Biochemist: Which surface of the target does this binder cover?

Structural biologist: A largely hydrophobic patch where a helix lies beside beta strands, on a UDP-glycosyltransferase superfamily protein from almond, Prunus dulcis. All the structures and binding outcomes we discuss are computed, and none is measured.

Biochemist: The target sequence is: MDSTRELEPPPTSVCHVVSLPYPGRGHINPMMNLCKLLSSKKPDILITFVVTEEWHGFMGSDQKPHNIRFATVPNLIPSELVRANDILGFVEAVNTKLEAPVEQLLDRLEQPVSAIVADLDVVWATRVASRRNIPVASLWPMSPSVISGACIIT

The 70-residue minibinder, our starting parent sequence, is: MTAEERADEFNSLVLDVAIELLLLSDDDEPSVTILFVFDGPTTTYLITIIRENDGKGKRIHIYIIRRRNN

Predicted starting complex, target first:
């Protein structure tokens, strides 16, 4: 028991990370690139990258490490294709409509979640992590170059 | 392993990856910044990582602000 806790992994203890990108252009790819580097530095990690069904479709079969998987939530927010027409409405929808579906998704995952990495603009991610007693790191890129570089890496 | 120790391991891993991500970002931008917020039980860390590229090379600057949760 002391050398192997019932659900805890060997010495690193971080074995399943859920990634919560902001569901908008310019936000998805920087988070995916961070996840690709996490995967490279810790090859035994599982990363569940949570996107809307729409974003899953946009990303298609893009190259990604085998230890990164997609999980989807329903299209409950306005489409990316019209986000620029009503930015405040899009923000309000992300803030009010995605927390519950993500909570339900996390409840369905078979592998215990070790940690969350989230976009800082996903303001409810800290509540989700707190309810589960897991750490969260929030990312806020402050330069267009980080976003542009992430898009090119694909 | 305690929750706090797990958080420390995770935060260190994410920080290392963020530095590498900034070093891998190329080309068009002389300065790139990432802000991280790491929440702990009693303390929140705000971490700003800046990559500068002035034509002589890339340099990484890390600024850490610690706030106690009151």
């Amino acid at each position: 028991m002391d050398s192997t806790r019932e659900l805890e992994p060997p010495p690193t203890s971080v074995c399943h990370v859920v990634s919560l990108p902001y569901p908008g252009r310019g936000h998805i790819n920087p988070m995916m690139n961070l996840c690709k580097l996490l995967s490279s530095k810790k090859p035994d990690i599982l990363i569940t990258f949570v996107v809307t069904e729409e974003w899953h479709g946009f990303m298609g079969s893009d190259q990604k490490p085998h230890n990164i998987r997609f999980a989807t939530v329903p299209n409950l927010i306005p489409s990316e294709l019209v986000r620029a027409n009503d930015i405040l409405g899009f923000v309000e929808a992300v803030n009010t409509k995605l927390e519950a579906p993500v909570e339900q998704l996390l409840d369905r995952l078979e592998q215990p979640v070790s940690a969350i990495v989230a976009d800082l603009d996903v303001v409810w991610a800290t509540r989700v992590a707190s309810r589960r007693n897991i750490p969260v790191a929030s990312l806020w890129p402050m330069s267009p170059s980080v976003i542009s570089g992430a898009c090119i890496i694909t | 392993m305690t929750a706090e120790e797990r958080a420390d391991e995770f935060n260190s891993l994410v920080l290392d990856v963020a530095i590498e991500l900034l070093l891998l970002s190329d080309d068009d931008e002389p300065s790139v910044t990432i802000l991280f917020v790491f929440d702990g039980p009693t303390t929140t860390y705000l971490i700003t990582i800046i990559r500068e590229n002035d034509g002589k090379g890339k340099r990484i600057h890390i600024y850490i602000i610690r706030r106690r949760n009151n």

Does mutating the binder with L13D and D39E make the association less stable?

Structural biologist: Binder Leu13, in the helix, rests against target Leu38, while binder Asp39, in the first strand, grazes target Thr126 and Val136. Yes, the predicted association is less stable, with no reliable placement for the mutant. Putting a charge against leucine is a plausible cause, though the two mutations aren't separated.

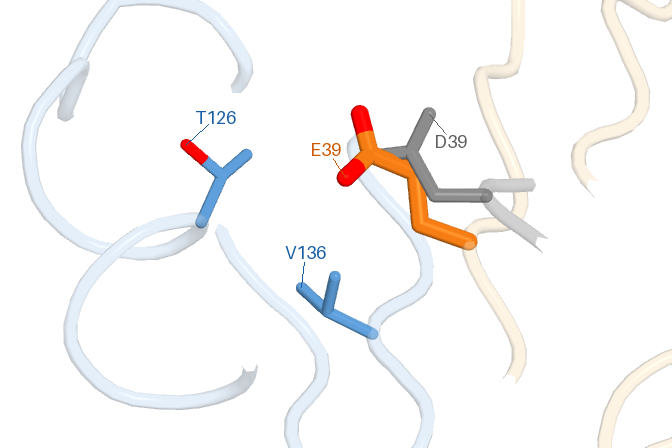
D39E near target Thr126 and Val136, with the old side chain gray, the new one orange and target residues blue. Each close-up shows one of several predicted models, with close polar atoms joined by dashes; some don't hold up in repeat predictions, and the text doesn't count them.

Biochemist: Which direction does binding move with E29T and L35M?

Structural biologist: The binder's loop residue Glu29 touches target Ser145, and its strand residue Leu35 meets target Trp140 through packing and a backbone hydrogen bond. Predicted binding stays about flat, so the parent sequence stands. Thr29 has no consistent partner and Met35 keeps only the backbone bond, suggesting that the lost contacts matter little.

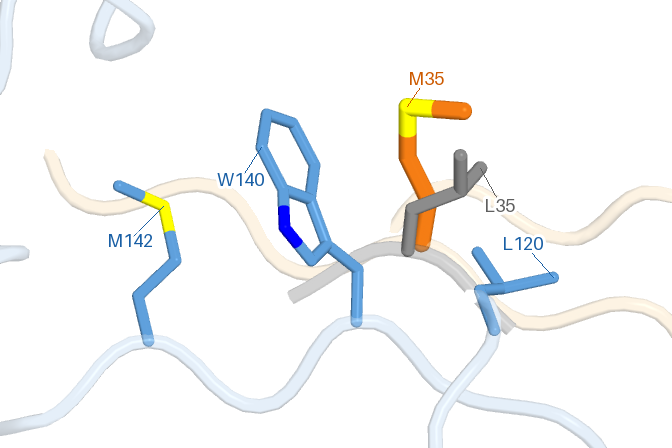
L35M beside target Leu120, Trp140 and Met142.

Biochemist: How do F10W, L22A and V37D alter recognition of the target?

Structural biologist: From the binder's helix, Phe10 fills a pocket of target Val14, Val17, Ala115, Ile116, Val117, Pro135, Val136 and Ala137, while Leu22 makes no lasting contact. Binder Val37 touches target Leu120 and bonds backbone to backbone with target Ser138. Predicted recognition worsens greatly, and no dependable complex emerges. Crowding the pocket or placing a carboxylate beside leucine could each explain it.

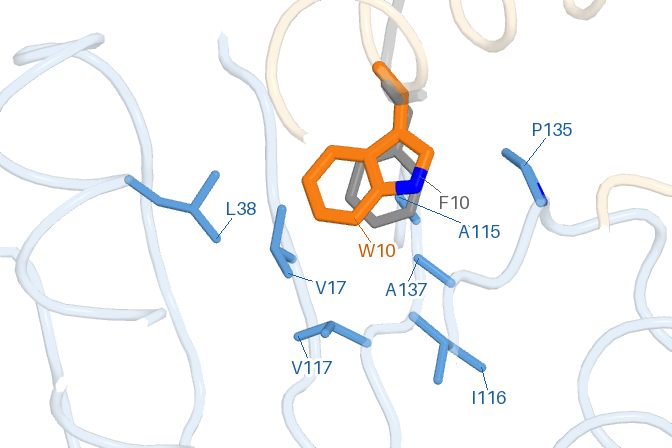
F10W among target Val17, Ala115, Val117 and Pro135.

Biochemist: Do F10Y, E20D and F38M hurt or help?

Structural biologist: Besides Phe10 in its pocket, these replace binder Glu20, which lies against target Leu37 and forms a salt bridge with Lys41, and binder Phe38, which covers target Ala137. They hurt predicted binding badly, leaving the pose uncertain. A buried hydroxyl, a shorter acid and a lost aromatic ring are all candidates.

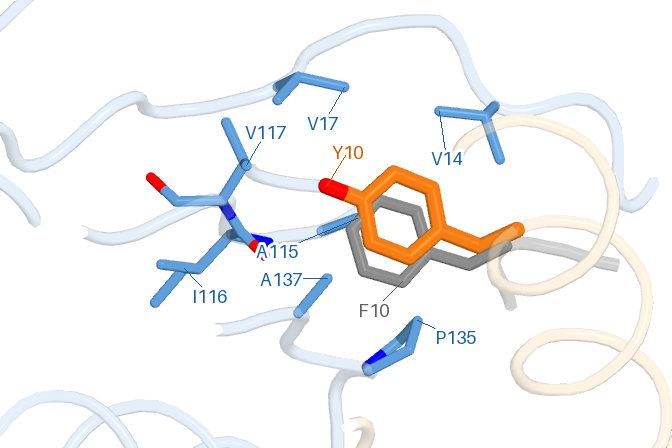
F10Y among target Val14, Val17, Val117 and Ala137.

Biochemist: Does T33I make the association less stable?

Structural biologist: Binder Thr33, in the strand, touches target Met142 and shares a backbone hydrogen bond with it. No, modelled stability is about the same, and the mutation isn't kept. Ile33 retains both interactions, although binder Leu35 loses its packing against target Trp140. Threonine and isoleucine are both beta-branched, so they probably suit the strand similarly.

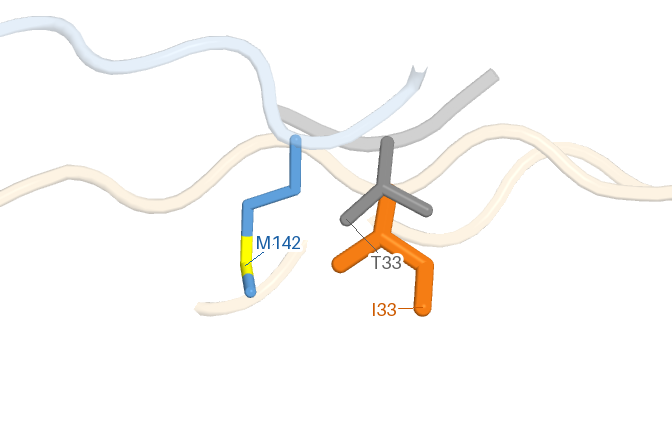
T33I next to target Met142.

Biochemist: Which way does binding move with F10V?

Structural biologist: Binder Phe10 reaches across that hydrophobic pocket on the target's strands. Predicted binding moves sharply downward, with no convincing docked arrangement. This single mutation shows that the position matters in its own right. Valine is also hydrophobic, but presumably too short to fill the space.

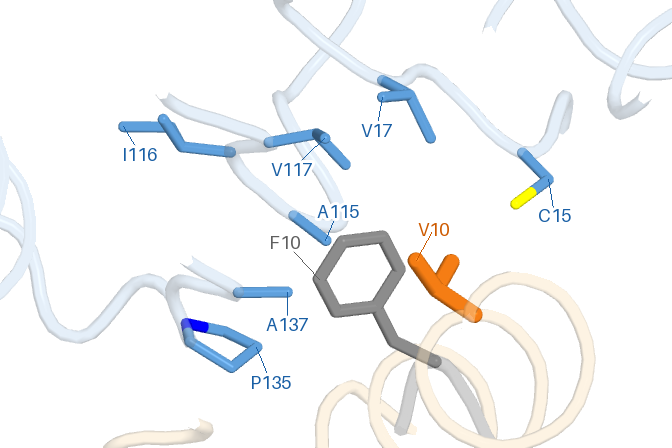
F10V among target Val17, Ala115, Val117 and Pro135.

Biochemist: What happens to recognition with E20M, E29I and L35Y?

Structural biologist: Binder Glu20 meets target Leu37 and Lys41, binder Glu29 meets target Ser145, and binder Leu35 pairs with target Trp140. Computed recognition becomes far worse, and the mutant's position is unresolved. Methionine cannot form the salt bridge, and tyrosine may crowd its neighbours, but I can't apportion the blame.

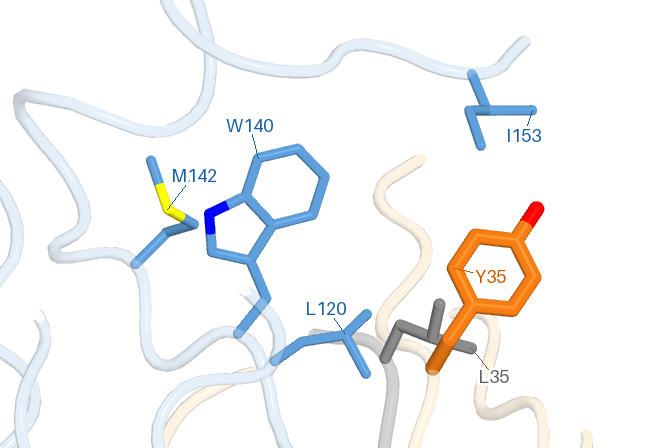
L35Y near target Leu120, Trp140, Met142 and Ile153.

Biochemist: Does V17W hurt or help?

Structural biologist: The binder's Val17 sits where its helix meets the target's, against target Leu34, Leu37, Leu38 and Lys41. The mutation hurts predicted binding severely, and no trustworthy pose remains. The likely reason is that an indole is too bulky to fit between these helices.

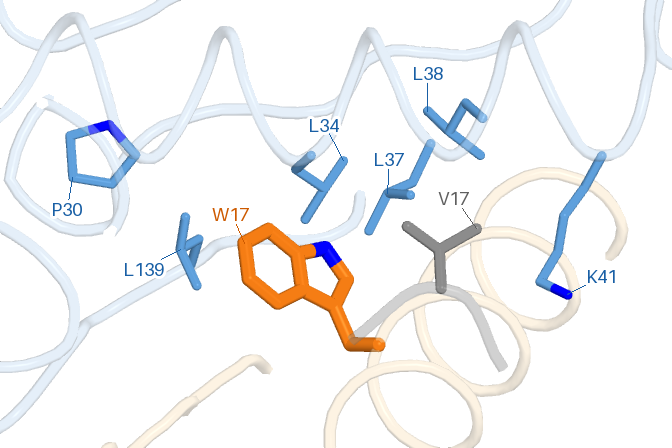
V17W laid onto the parent's pose, with target Leu34, Leu37, Leu38 and Lys41.

Biochemist: Do F10Y, I34Q and F38L destabilise the association?

Structural biologist: Binder Phe10 occupies the pocket. In the binder's strand, Ile34 brushes target Leu139, Trp140 and Pro141, and Phe38 contacts target Ala137. Yes, the association is predicted to be much less stable, without a clear binding mode. Tyrosine's hydroxyl may again lack a partner in the pocket, though either strand mutation could contribute.

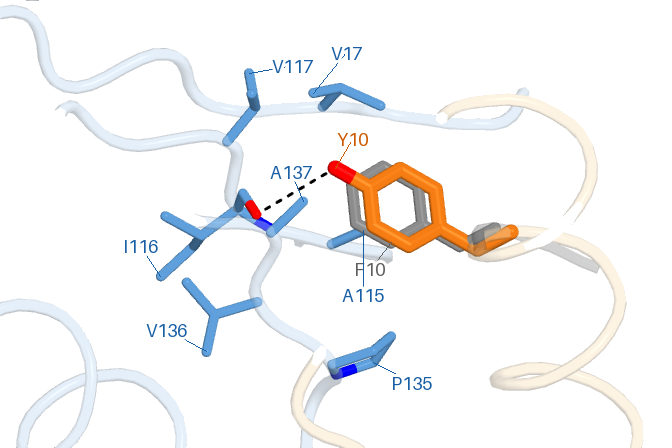
F10Y beside target Val117, Pro135, Val136 and Ala137.

Biochemist: Where does binding go with L13E, V32R and T33F?

Structural biologist: Binder Leu13, Val32 and Thr33 contact target Leu38, Ser143 and Met142, respectively. Predicted binding falls steeply, and the new contacts can't be assigned with confidence. An acid at position 13 may again be a poor neighbour for leucine, and the two larger strand residues may also interfere.

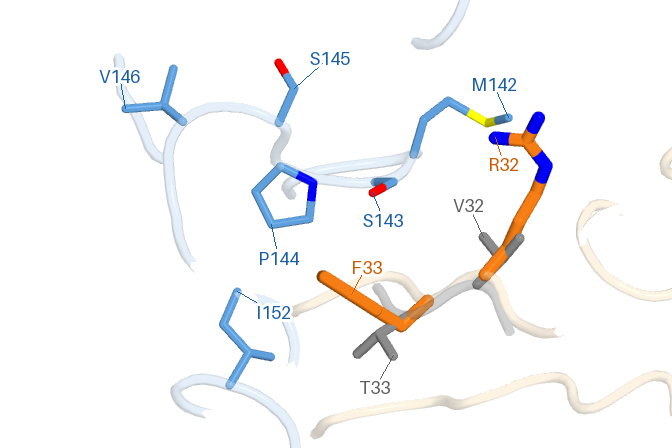
T33F and V32R near target Met142, Ser143, Pro144 and Ser145.

Biochemist: How do L21K, L22S and D26H change recognition?

Structural biologist: Binder Leu21, in the helix, leans on target Asn33, Leu34 and Leu37. Neither binder Leu22 nor the loop's Asp26 touches the target consistently. Modelled recognition worsens greatly, with no well-defined complex. I suspect the charge introduced against the target's leucines, although this mutant doesn't isolate it.

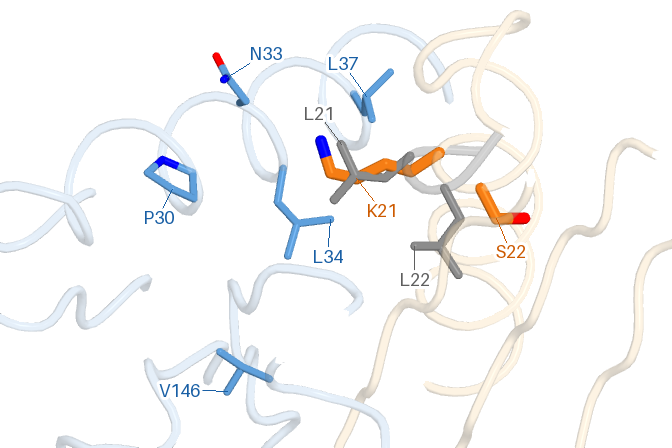
L21K and L22S with target Pro30, Asn33, Leu34 and Leu37.

Biochemist: Is M1Q a help or a hindrance?

Structural biologist: Met1, at the binder's tip, only skims target Ser13. The prediction is neither, so the parent sequence is retained. Gln1 nestles against that serine and hydrogen-bonds to it, including to its backbone. Such bonds at a chain end may simply replace bonds to water.

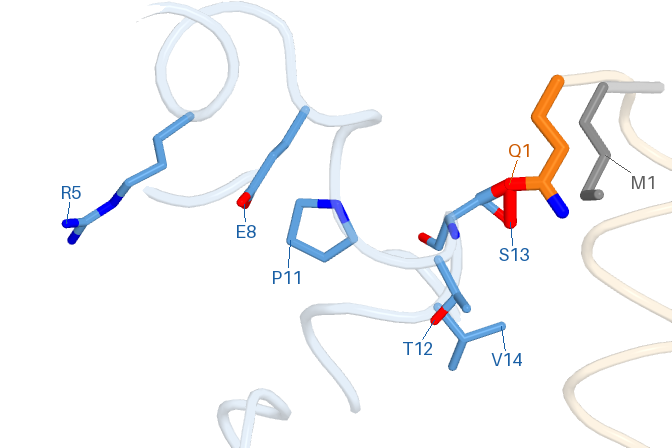
M1Q near target Thr12, Ser13 and Val14.

Biochemist: Do E9D and F10W make the association less stable?

Structural biologist: Binder Glu9, next to the pocket-filling Phe10 in the helix, touches target Thr12 and hydrogen-bonds to target Ser13. Yes, the computed association is far less stable, and the mutant has no reliable placement. Tryptophan may again overfill the pocket, though the shorter aspartate could also fall short of its partners.

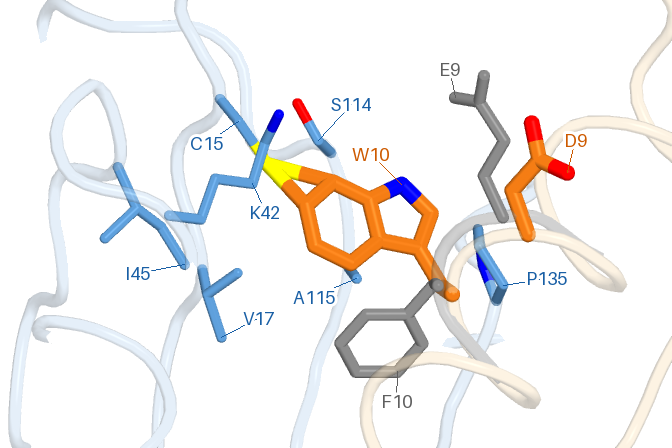
F10W and E9D near target Val17, Lys42, Ala115 and Pro135.

Biochemist: Which direction does binding move with L35R?

Structural biologist: Binder Leu35 has its backbone bond and packing with target Trp140. Predicted binding moves upward, and this mutant becomes the parent sequence. Arg35 makes the same interactions, so the contacts don't explain the gain. Perhaps its long side chain preserves packing while presenting a charge to water.

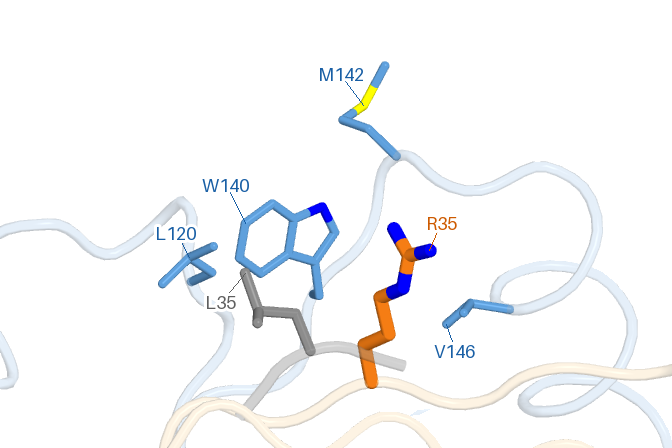
L35R beside target Leu120, Trp140, Met142 and Val146.

Biochemist: How do D16S, F36I and V37I alter recognition?

Structural biologist: In the parent's helix, Asp16 rests against target Lys41. In its strand, Phe36 touches target Leu34 and Leu139, and Val37 bonds to the backbone of target Ser138. Modelled recognition improves, and all three mutations are carried forward. Ser16 adds a hydrogen bond to target Lys41, Ile36 keeps only the Leu139 contact, and Ile37 adds packing with target Leu120. Binder Arg35 stops packing against target Trp140. The gains may outweigh the losses, but no one mutation can take the credit.

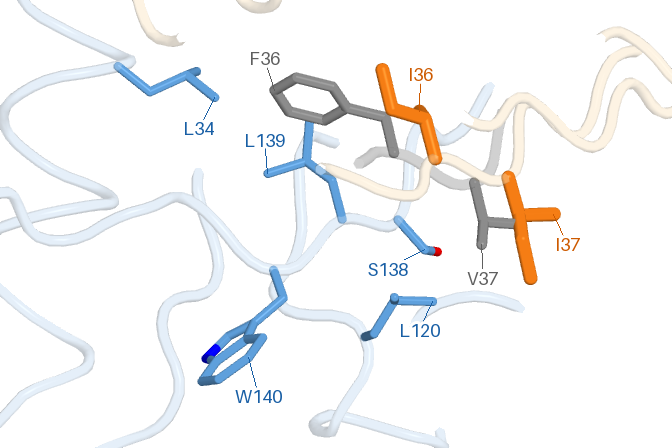
V37I and F36I with target Leu34, Leu120, Ser138 and Leu139.

Biochemist: Do V17A and D39N hurt or help?

Structural biologist: Binder Val17 still meets target Leu34, Leu37, Leu38 and Lys41, and binder Asp39 now touches target Val136 and shares a backbone bond with it. The pair helps predicted binding and joins the parent sequence. Ala17 loses only the Leu34 contact, and Asn39 keeps both interactions. Binder Glu20 gains packing with target Lys41, while binder Glu9 loses its hydrogen bond to target Ser13. Alanine favours helices and may let these two settle together, though removing the charge at 39 could matter too.

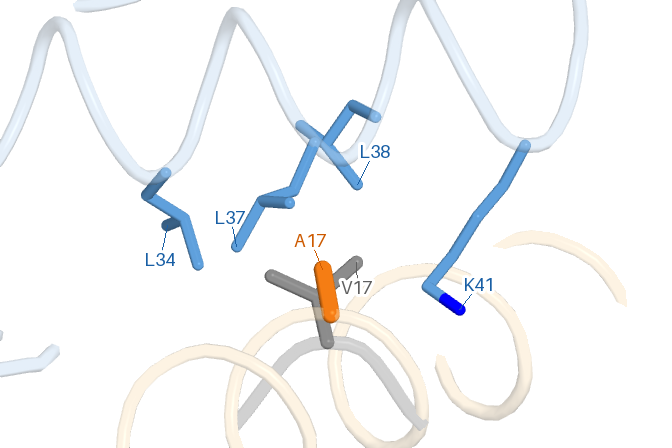
V17A facing target Leu34, Leu37, Leu38 and Lys41.

Biochemist: Which design comes out best overall?

Structural biologist: That last mutant, carrying D16S, V17A, L35R, F36I, V37I and D39N. It is predicted to bind far better than the starting design, with a confidently modelled interface. Its sequence is: MTAEERADEFNSLVLSAAIELLLLSDDDEPSVTIRIIFNGPTTTYLITIIRENDGKGKRIHIYIIRRRNN

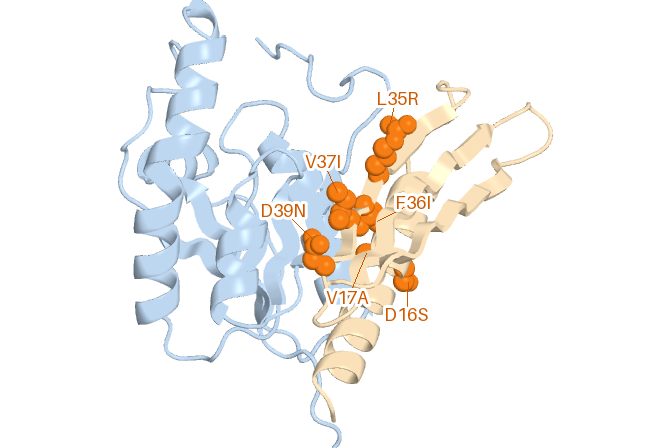
The final complex, with the target pale blue, the binder pale orange and the side chains that differ from the start as orange spheres.

Biochemist: So what does this target want from a binder?

Structural biologist: The predictions favour phenylalanine at binder position 10, filling the hydrophobic pocket. Along the same helix they favour leucines at 13 and 21 and a small residue at 17 against the target's leucines, with Ser16 and Glu20 engaging target Lys41. In the binder's strand they favour hydrophobic side chains at 36 to 38, backbone pairing from 37 and 39 to target Ser138 and Val136, and arginine at 35, although it has no steady contact in the final model.

They argue most clearly against shrinking binder Phe10 to valine or putting tryptophan at 17. Tyrosine or tryptophan at 10, charges at 13, 21 or 37, and replacing Glu20 also look worth avoiding, though those appear only alongside other mutations.